Side-chain changes in a nanobody modelled against a YlbF family regulator

A phenylalanine near the start of a helix is the most distinctive residue of this site on the YlbF family regulator from Anaerostipes sp. 992a, since several side chains of the starting nanobody gathered around its ring. All structures and binding effects described here came from prediction, not laboratory measurement.

Target sequence, possibly one domain of the protein: MTHRLIDSIKQSDYYRDYQECLKALKKKKDVYERFNQFRRQYYALTKDGQENFSEIEKLQQEYHALLVDTDVVEFMDAEDKVCAVMKDMYDTIAEGLEFDMDFMEG

Starting nanobody: QVQLVESGGGLVQPGGRLRLSCAASGFTFSLTAMQWYRQSPGTERELVAAIRIDSGSTDYGDSVKGRFTISRDNAKTTVYLEMNSLKPEDTATYYCSAFTRTLAYWGRGTQVTVSS

Here is the predicted structure of the unmutated complex.
């Protein structure tokens, strides 16, 4: 069942756009490496609901030139859309099952 | 493109009330924690209120707890700050913020002035 759900996401227009944006970003090797550096730091500051707002502001000011790069902006938008689709699927499954494990057979 | 547009600020007397709104667009609002910050001249920016995704769990700065209420409307992609029992110390520029999966955004701010 999980593989069929993954295959459905992979066939979507959202996932195709994500992959195209990722490919375009990876062509700019130095930009891609700096983006990964930024994302590791951003993730560390935002995971588990931490209140690191001033540190996040400083981080984003440091990386400002990267964060306005067209390929970076387009990739971030494409990734957000795929994640929104994933959240919607998750919420629909959880709502429909009402704490029933039958969703695993579906 | 992400846009956060604050409104509802103004001049109010001590003990008064105001309601701030932040209209949001350009990101997945229902997956994003939203916050209000404020800043007065000569001070550091401080967190006023935060509201999390899904459950609407909220946090408040100590100086506003019990007087301010943050809420959100996912259908309108809008976050609100209800401000009651306003004091001169609440005078500041109030900023809406959105922490997406990859980036934090701030609006341009709306001025709140509490004076007699």
């Amino acid at each position: 069942m999980t593989h069929r759900l993954i295959d459905s996401i992979k066939q979507s227009d959202y996932y195709r756009d994500y992959q195209e944006c990722l490919k375009a970003l990876k062509k700019k090797k130095d930009v891609y490496e700096r983006f990964n550096q930024f994302r590791r730091q951003y993730y560390a500051l935002t995971k588990d609901g931490q209140e690191n707002f001033s540190e996040i502001e400083k981080l984003q000011q440091e990386y400002h030139a990267l964060l306005v790069d067209t390929d970076v902006v387009e990739f971030m938008d494409a990734e957000d859309k795929v994640c929104a689709v994933m959240k919607d699927m998750y919420d629909t499954i959880a709502e429909g099952l009402e704490f029933d494990m039958d969703f695993m057979e579906g | 493109q992400v846009q956060l547009v604050e409104s509802g600020g103004g001049l109010v007397q001590p003990g008064g009330r105001l309601r701030l709104s932040c209209a949001a667009s350009g990101f997945t609002f229902s997956l994003t924690a939203m916050q209000w910050y404020r800043q007065s001249p000569g001070t550091e920016r401080e967190l006023v209120a935060a509201i999390r995704i899904d459950s609407g769990s909220t946090d408040y700065g100590d100086s506003v707890k019990g007087r301010f209420t943050i809420s959100r409307d996912n259908a309108k992609t809008t976050v609100y700050l209800e401000m009651n029992s306003l004091k001169p110390e609440d005078t500041a520029t109030y900023y809406c913020s959105a922490f997406t999966r990859t980036l934090a955004y701030w609006g341009r701010g709306t001025q709140v002035t509490v004076s007699s």

Residues are numbered sequentially along each chain, without an antibody numbering scheme. Each trial was compared with the working design, the best variant up to that point.

Trial 1 made F27Q/F99Y. Phe27 in CDR1 grazed target Asp80, and Phe99 in CDR3 packed against target Phe53 and Ile56. With this pair included, the binder was predicted to underperform the working design. No reliable pose emerged, and neither change could be singled out.

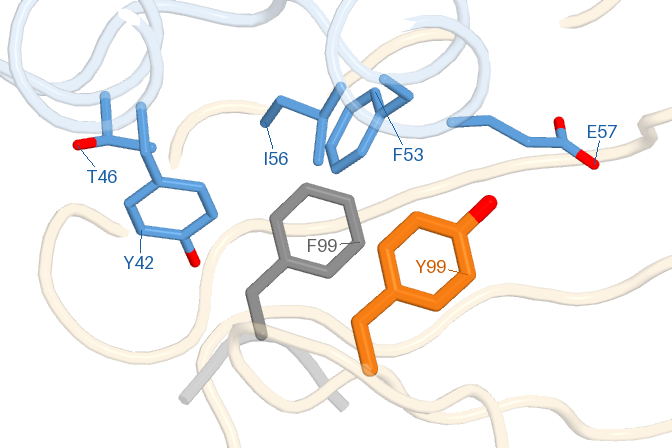
F99Y near target Phe53 and Ile56, with the old side chain gray, the new one orange and target residues blue. Each close-up shows one of several predicted models, with close polar atoms joined by dashes; the discussion ignores those that don't recur across predictions.

Trial 2 made R101K in CDR3. Arg101 formed a salt bridge with target Glu79 and packed on Cys83, but lay near the like-charged Arg39. After the change, the model showed a loss in affinity. The binder could not be placed confidently, so keeping the positive charge was apparently not enough.

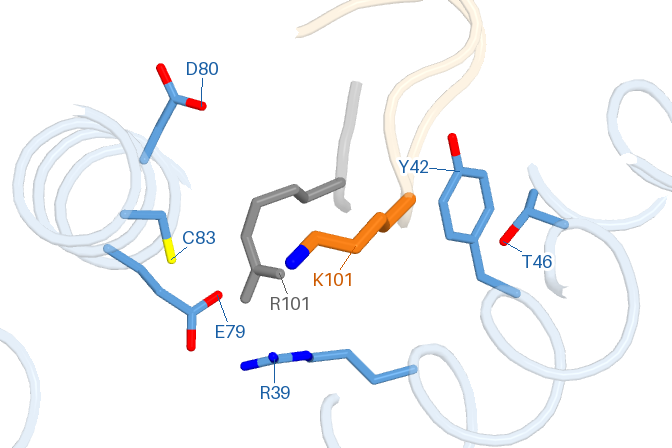
R101K laid onto the earlier pose, near target Arg39, Glu79 and Cys83.

Trial 3 made F99H/R101S, altering both the ring against target Phe53 and Ile56 and the arginine paired with target Glu79. Introducing the pair decreased predicted affinity. The pose was uncertain, and lost packing at either position may have been responsible.

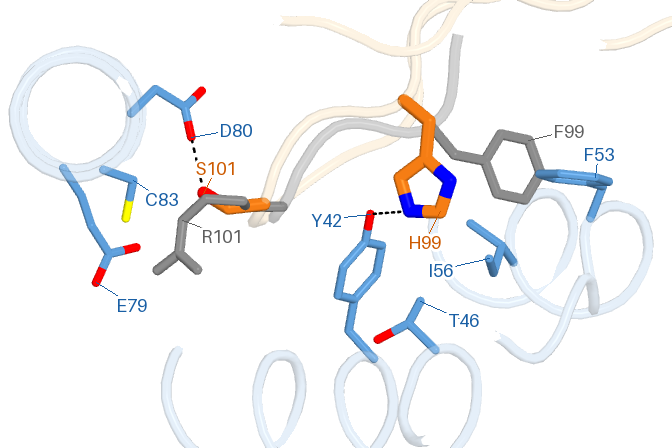
F99H/R101S near target Phe53, Ile56, Glu79 and Cys83.

Trial 4 combined R101K/L103M. Besides Arg101, this replaced CDR3 Leu103, which packed among target Phe38, Gln60, Leu67 and Met76 and hydrogen-bonded through its backbone to Tyr42. The pair was predicted to be affinity-neutral and was not kept. Met103 preserved those contacts, while Lys101 packed on target Cys83 and made a backbone hydrogen bond with Asp80. Binder Arg52 gained a salt bridge to target Asp91, though near Lys87. The flexible, hydrophobic methionine seemed to suit the pocket, but why it offset the lysine was unclear.

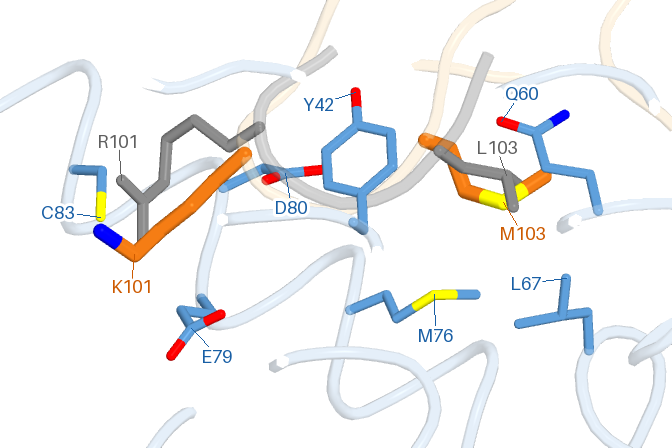
R101K/L103M near target Tyr42, Leu67, Met76, Asp80 and Cys83.

Trial 5 made F27Y/F99Y, adding hydroxyls to the ring beside target Asp80 and the ring against target Phe53 and Ile56. The predicted call was reduced binding. There was no dependable pose to show which hydroxyl mattered.

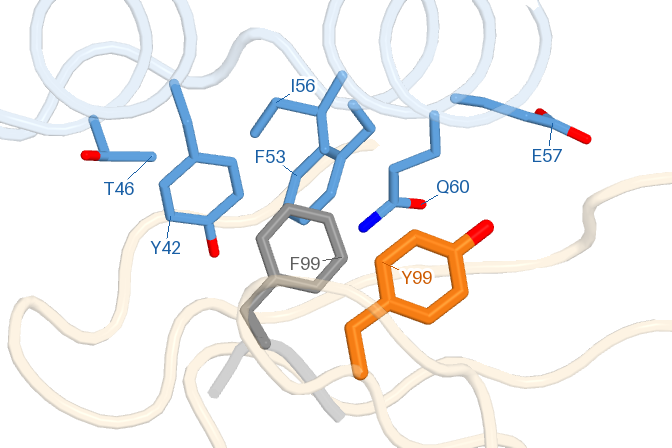
F99Y near target Tyr42, Phe53 and Ile56.

Trial 6 made T102Y in CDR3, where the threonine packed on target Arg39. With tyrosine there, the binder was expected to fall behind the working design. It had no settled pose, possibly because the ring was too bulky for this part of the loop.

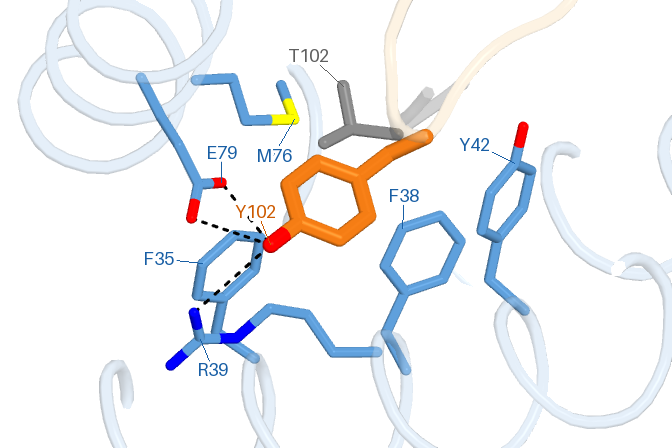
T102Y near target Phe38, Arg39 and Met76.

Trial 7 made D54S/F99W. Asp54 in CDR2 sat near the like-charged target Asp91, and Phe99 touched target Phe53 and Ile56. After these changes, the binder showed a predicted gain in affinity and became the working design. Trp99 kept both contacts and also reached target Thr46, Gly49, Gln50 and Asn52, while Ser54 brushed target Lys87. Broader packing and relief of repulsion were both plausible causes.

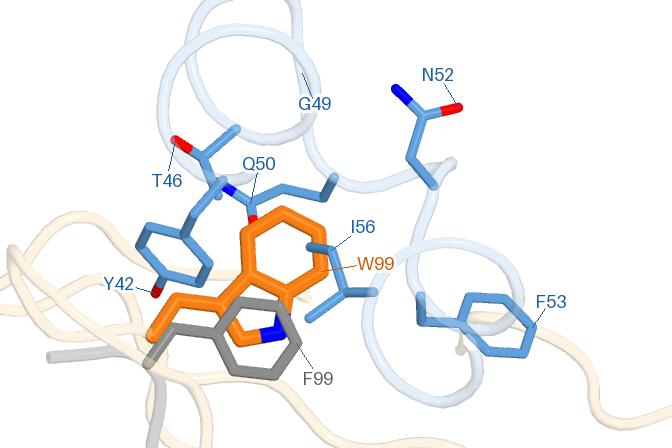
F99W near target Thr46, Gly49, Gln50, Asn52, Phe53 and Ile56.

Trial 8 made W99Y, replacing the indole that spanned the target from Thr46 to Ile56. Introducing tyrosine sharply decreased predicted affinity. No trustworthy pose remained, suggesting that this version of the binder depended on the larger ring.

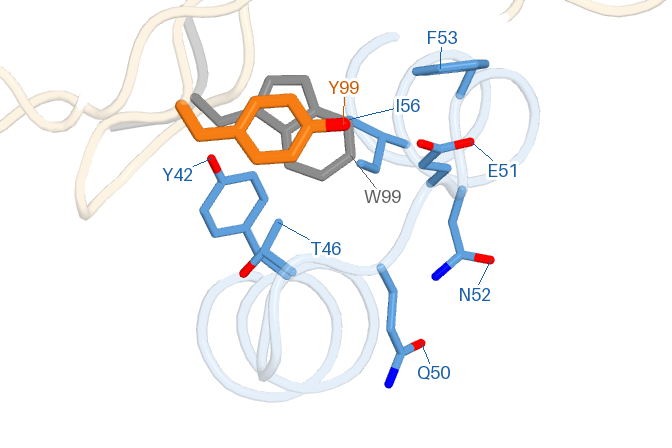
W99Y near target Thr46, Gln50, Phe53 and Ile56.

Trial 9 made R52S in CDR2, where the arginine only skimmed target Gln50. The model classed the change as affinity-reducing. Ser52 made no lasting contact. Binder Leu103 lost its packing on target Met76, and Leu31 replaced Thr28 against target Ala84. The long arginine may have helped set the binder's orientation.

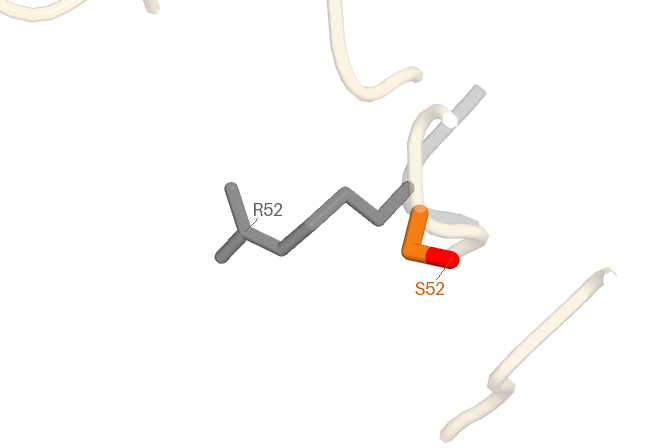
R52S with the old binder laid onto the new pose, and no target residue close enough to draw.

Trial 10 made T102K at a threonine that now packed on target Met76. The prediction was for greatly reduced binding. The pose was unresolved, but together with the tyrosine result this suggested little room for a large side chain. Repulsion from target Arg39 may have added to the cost.

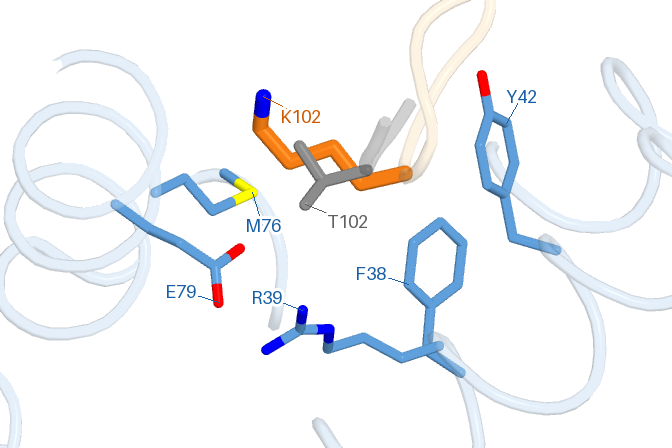
T102K laid onto the earlier pose, near target Arg39, Met76 and Glu79.

Trial 11 made W99H/T100V in CDR3. Trp99 covered the target patch around Gln50 and Ile56, and the Thr100 backbone hydrogen-bonded to target Tyr42. Carrying both changes, the binder was predicted to fall far short of the working design. It lacked a credible pose, and the smaller ring or the missing hydroxyl could each have contributed.

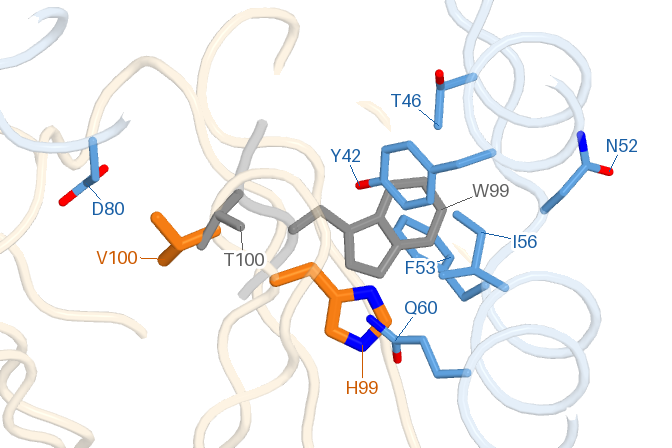
W99H/T100V near target Tyr42, Phe53, Ile56 and Asp80.

Trial 12 made F27P/L103W. Phe27 lay lightly against target Asp80, and Leu103 sat among target Phe38, Gln60 and Met76. After the changes, computed affinity dropped steeply, with no reliable placement. Tryptophan may have overfilled a pocket that accepted leucine and methionine, or proline may have distorted CDR1.

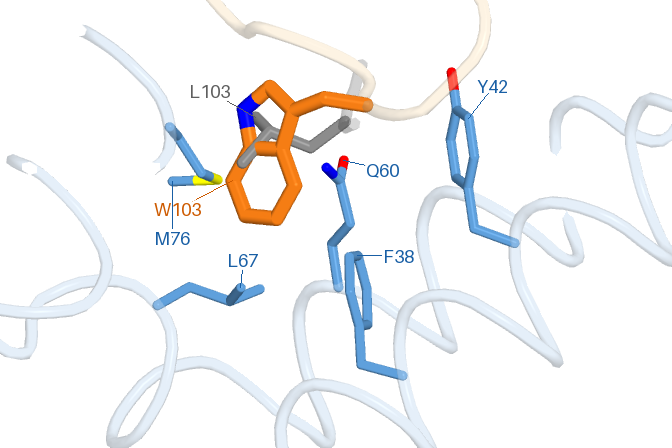
L103W near target Phe38, Tyr42, Gln60, Leu67 and Met76.

Trial 13 made R101H. Arg101 still packed on target Cys83 near Arg39, but no longer had its salt bridge. Introducing histidine increased predicted affinity, and the change was carried forward. His101 only grazed target Tyr42, so the benefit probably came from shedding an unfavorable charge more than from new packing.

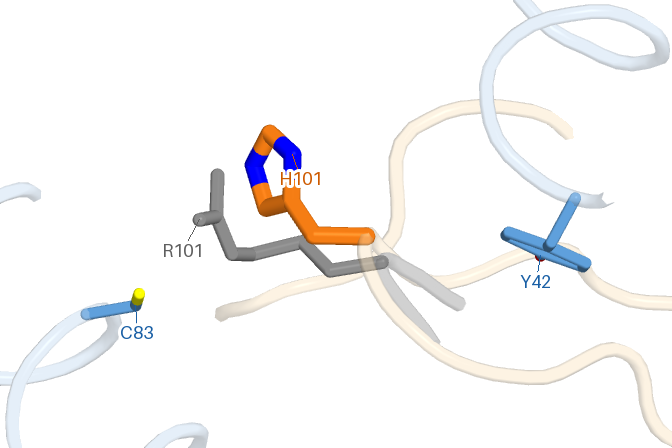
R101H near target Tyr42 and Cys83.

Trial 14 made R52Q/T100Y. Arg52 packed on target Gln50, and Thr100 retained its backbone bond to target Tyr42. The pair was modelled as strongly affinity-reducing and gave no firm pose. Either the loss of arginine, already costly in trial 9, or crowding at position 100 could have been the cause.

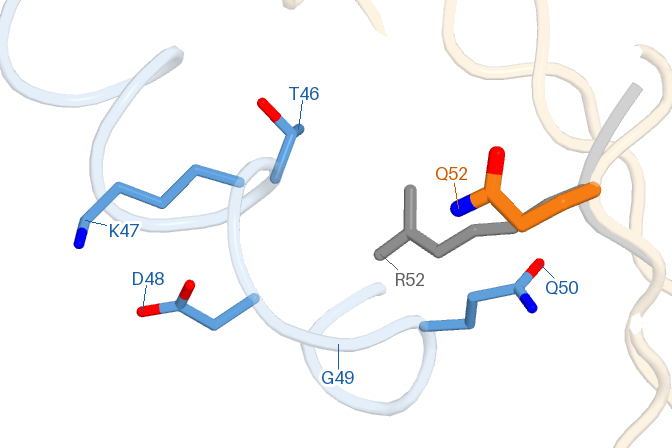
R52Q laid onto the earlier pose, near target Thr46, Gly49 and Gln50.

Trial 15 made S30T/H101Y. Ser30 in CDR1 packed on target Asp80, and His101 lay at the edge of target Tyr42. The predicted call was much weaker binding. The complex could not be modelled confidently. Both changes added bulk, and either might have crowded the target helix bearing Asp80.

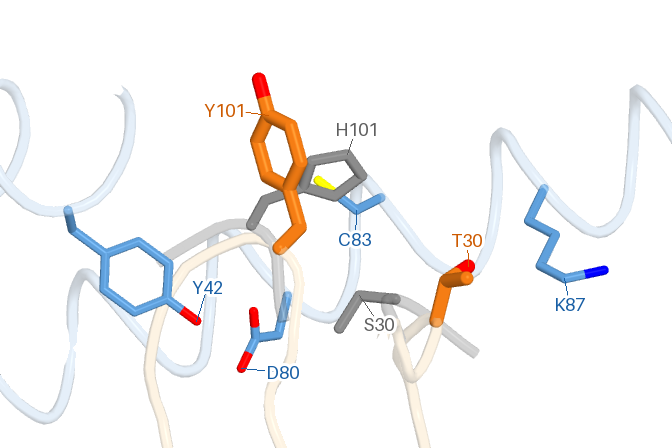
S30T/H101Y near target Tyr42, Asp80, Cys83 and Lys87.

Trial 16 made F27Q/W99Y. Phe27 now packed on target Lys81, and Trp99 on target Thr46, Gln50 and Ile56. With this pair, the binder was predicted to outbind the working design by a wide margin, and replaced it. Tyr99 kept the tryptophan's contacts, while Gln27 packed on target Asp77 and hydrogen-bonded to its backbone. Binder Gln1 also reached target Val73 and Asp77, and binder Ser97 met target Phe53. The polar glutamine plausibly anchored this edge of the interface. However, the same two residues had fared poorly in trial 1, before Ser54 and His101 were present, so the gain appeared to depend on the surrounding sequence.

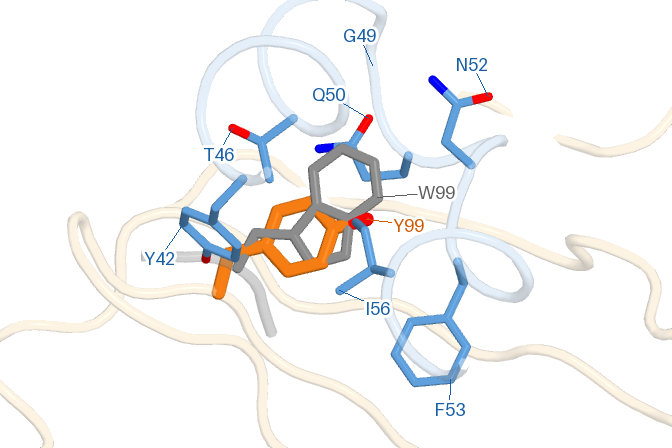
W99Y near target Thr46, Gln50, Phe53 and Ile56.

Trial 17 made S54D, restoring the original aspartate where serine lightly touched target Lys87. After the change, predicted affinity was on a par with the working design, and serine stayed. Asp54 formed a salt bridge with target Lys87 but again approached Asp91, so attraction and repulsion may have cancelled. This hinted that tryptophan had mattered more in trial 7, although the background differed.

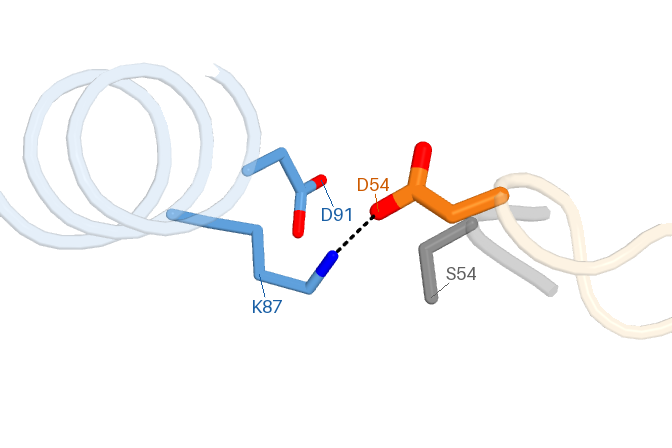
S54D near target Lys87 and Asp91.

Trial 18 made S97V at the base of CDR3, where serine packed on target Phe53. Introducing valine increased predicted affinity, and it was kept. Val97 touched the same ring, which its nonpolar branches probably suited better than a hydroxyl. Binder Arg52 gained a salt bridge to target Glu51 and a hydrogen bond to the Gly49 backbone. Binder Gln35 bonded to the backbone of target Glu51, while a few peripheral contacts were lost.

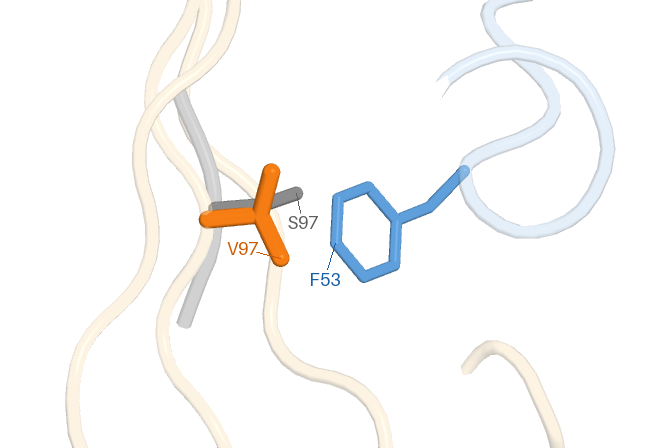
S97V beside target Phe53.

The best design overall carried F27Q/D54S/S97V/F99Y/R101H. It had a confidently modelled interface and was predicted to bind far better than the starting nanobody.

Final sequence: QVQLVESGGGLVQPGGRLRLSCAASGQTFSLTAMQWYRQSPGTERELVAAIRISSGSTDYGDSVKGRFTISRDNAKTTVYLEMNSLKPEDTATYYCVAYTHTLAYWGRGTQVTVSS

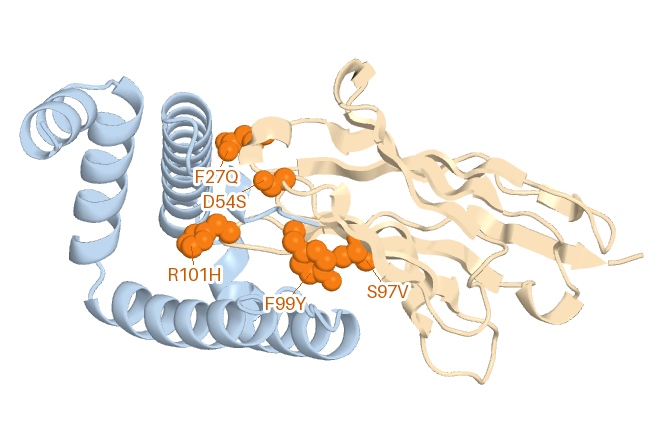
The whole final complex, with the target pale blue, the binder pale orange and side chains that differ from the start as orange spheres.

The predictions favored a binder that surrounded target Phe53 with Val97 and framework Tyr37, Arg45 and Trp106, and that placed a large aromatic at position 99 against target Ile56. Tyrosine excelled there only alongside Gln27 and His101, whereas tryptophan served in the earlier background. Binder position 103 suited leucine, or possibly methionine, in the pocket of target Phe38, Leu67 and Met76, with CDR3 backbone bonds to target Tyr42 and Gln60. Small, polar threonines at 100 and 102 hydrogen-bonded to target Asp80, and histidine was preferred to arginine at 101. Around the rim, the models favored binder Gln27 at target Asp77 and binder Arg52 at target Glu51, while position 54 accepted serine or aspartate. They argued against large side chains at 102 and against shortening Arg52. Histidine at 99, replacements of Thr100, tyrosine at 101 and tryptophan at 103 also looked unpromising, although each was tried only with a second change.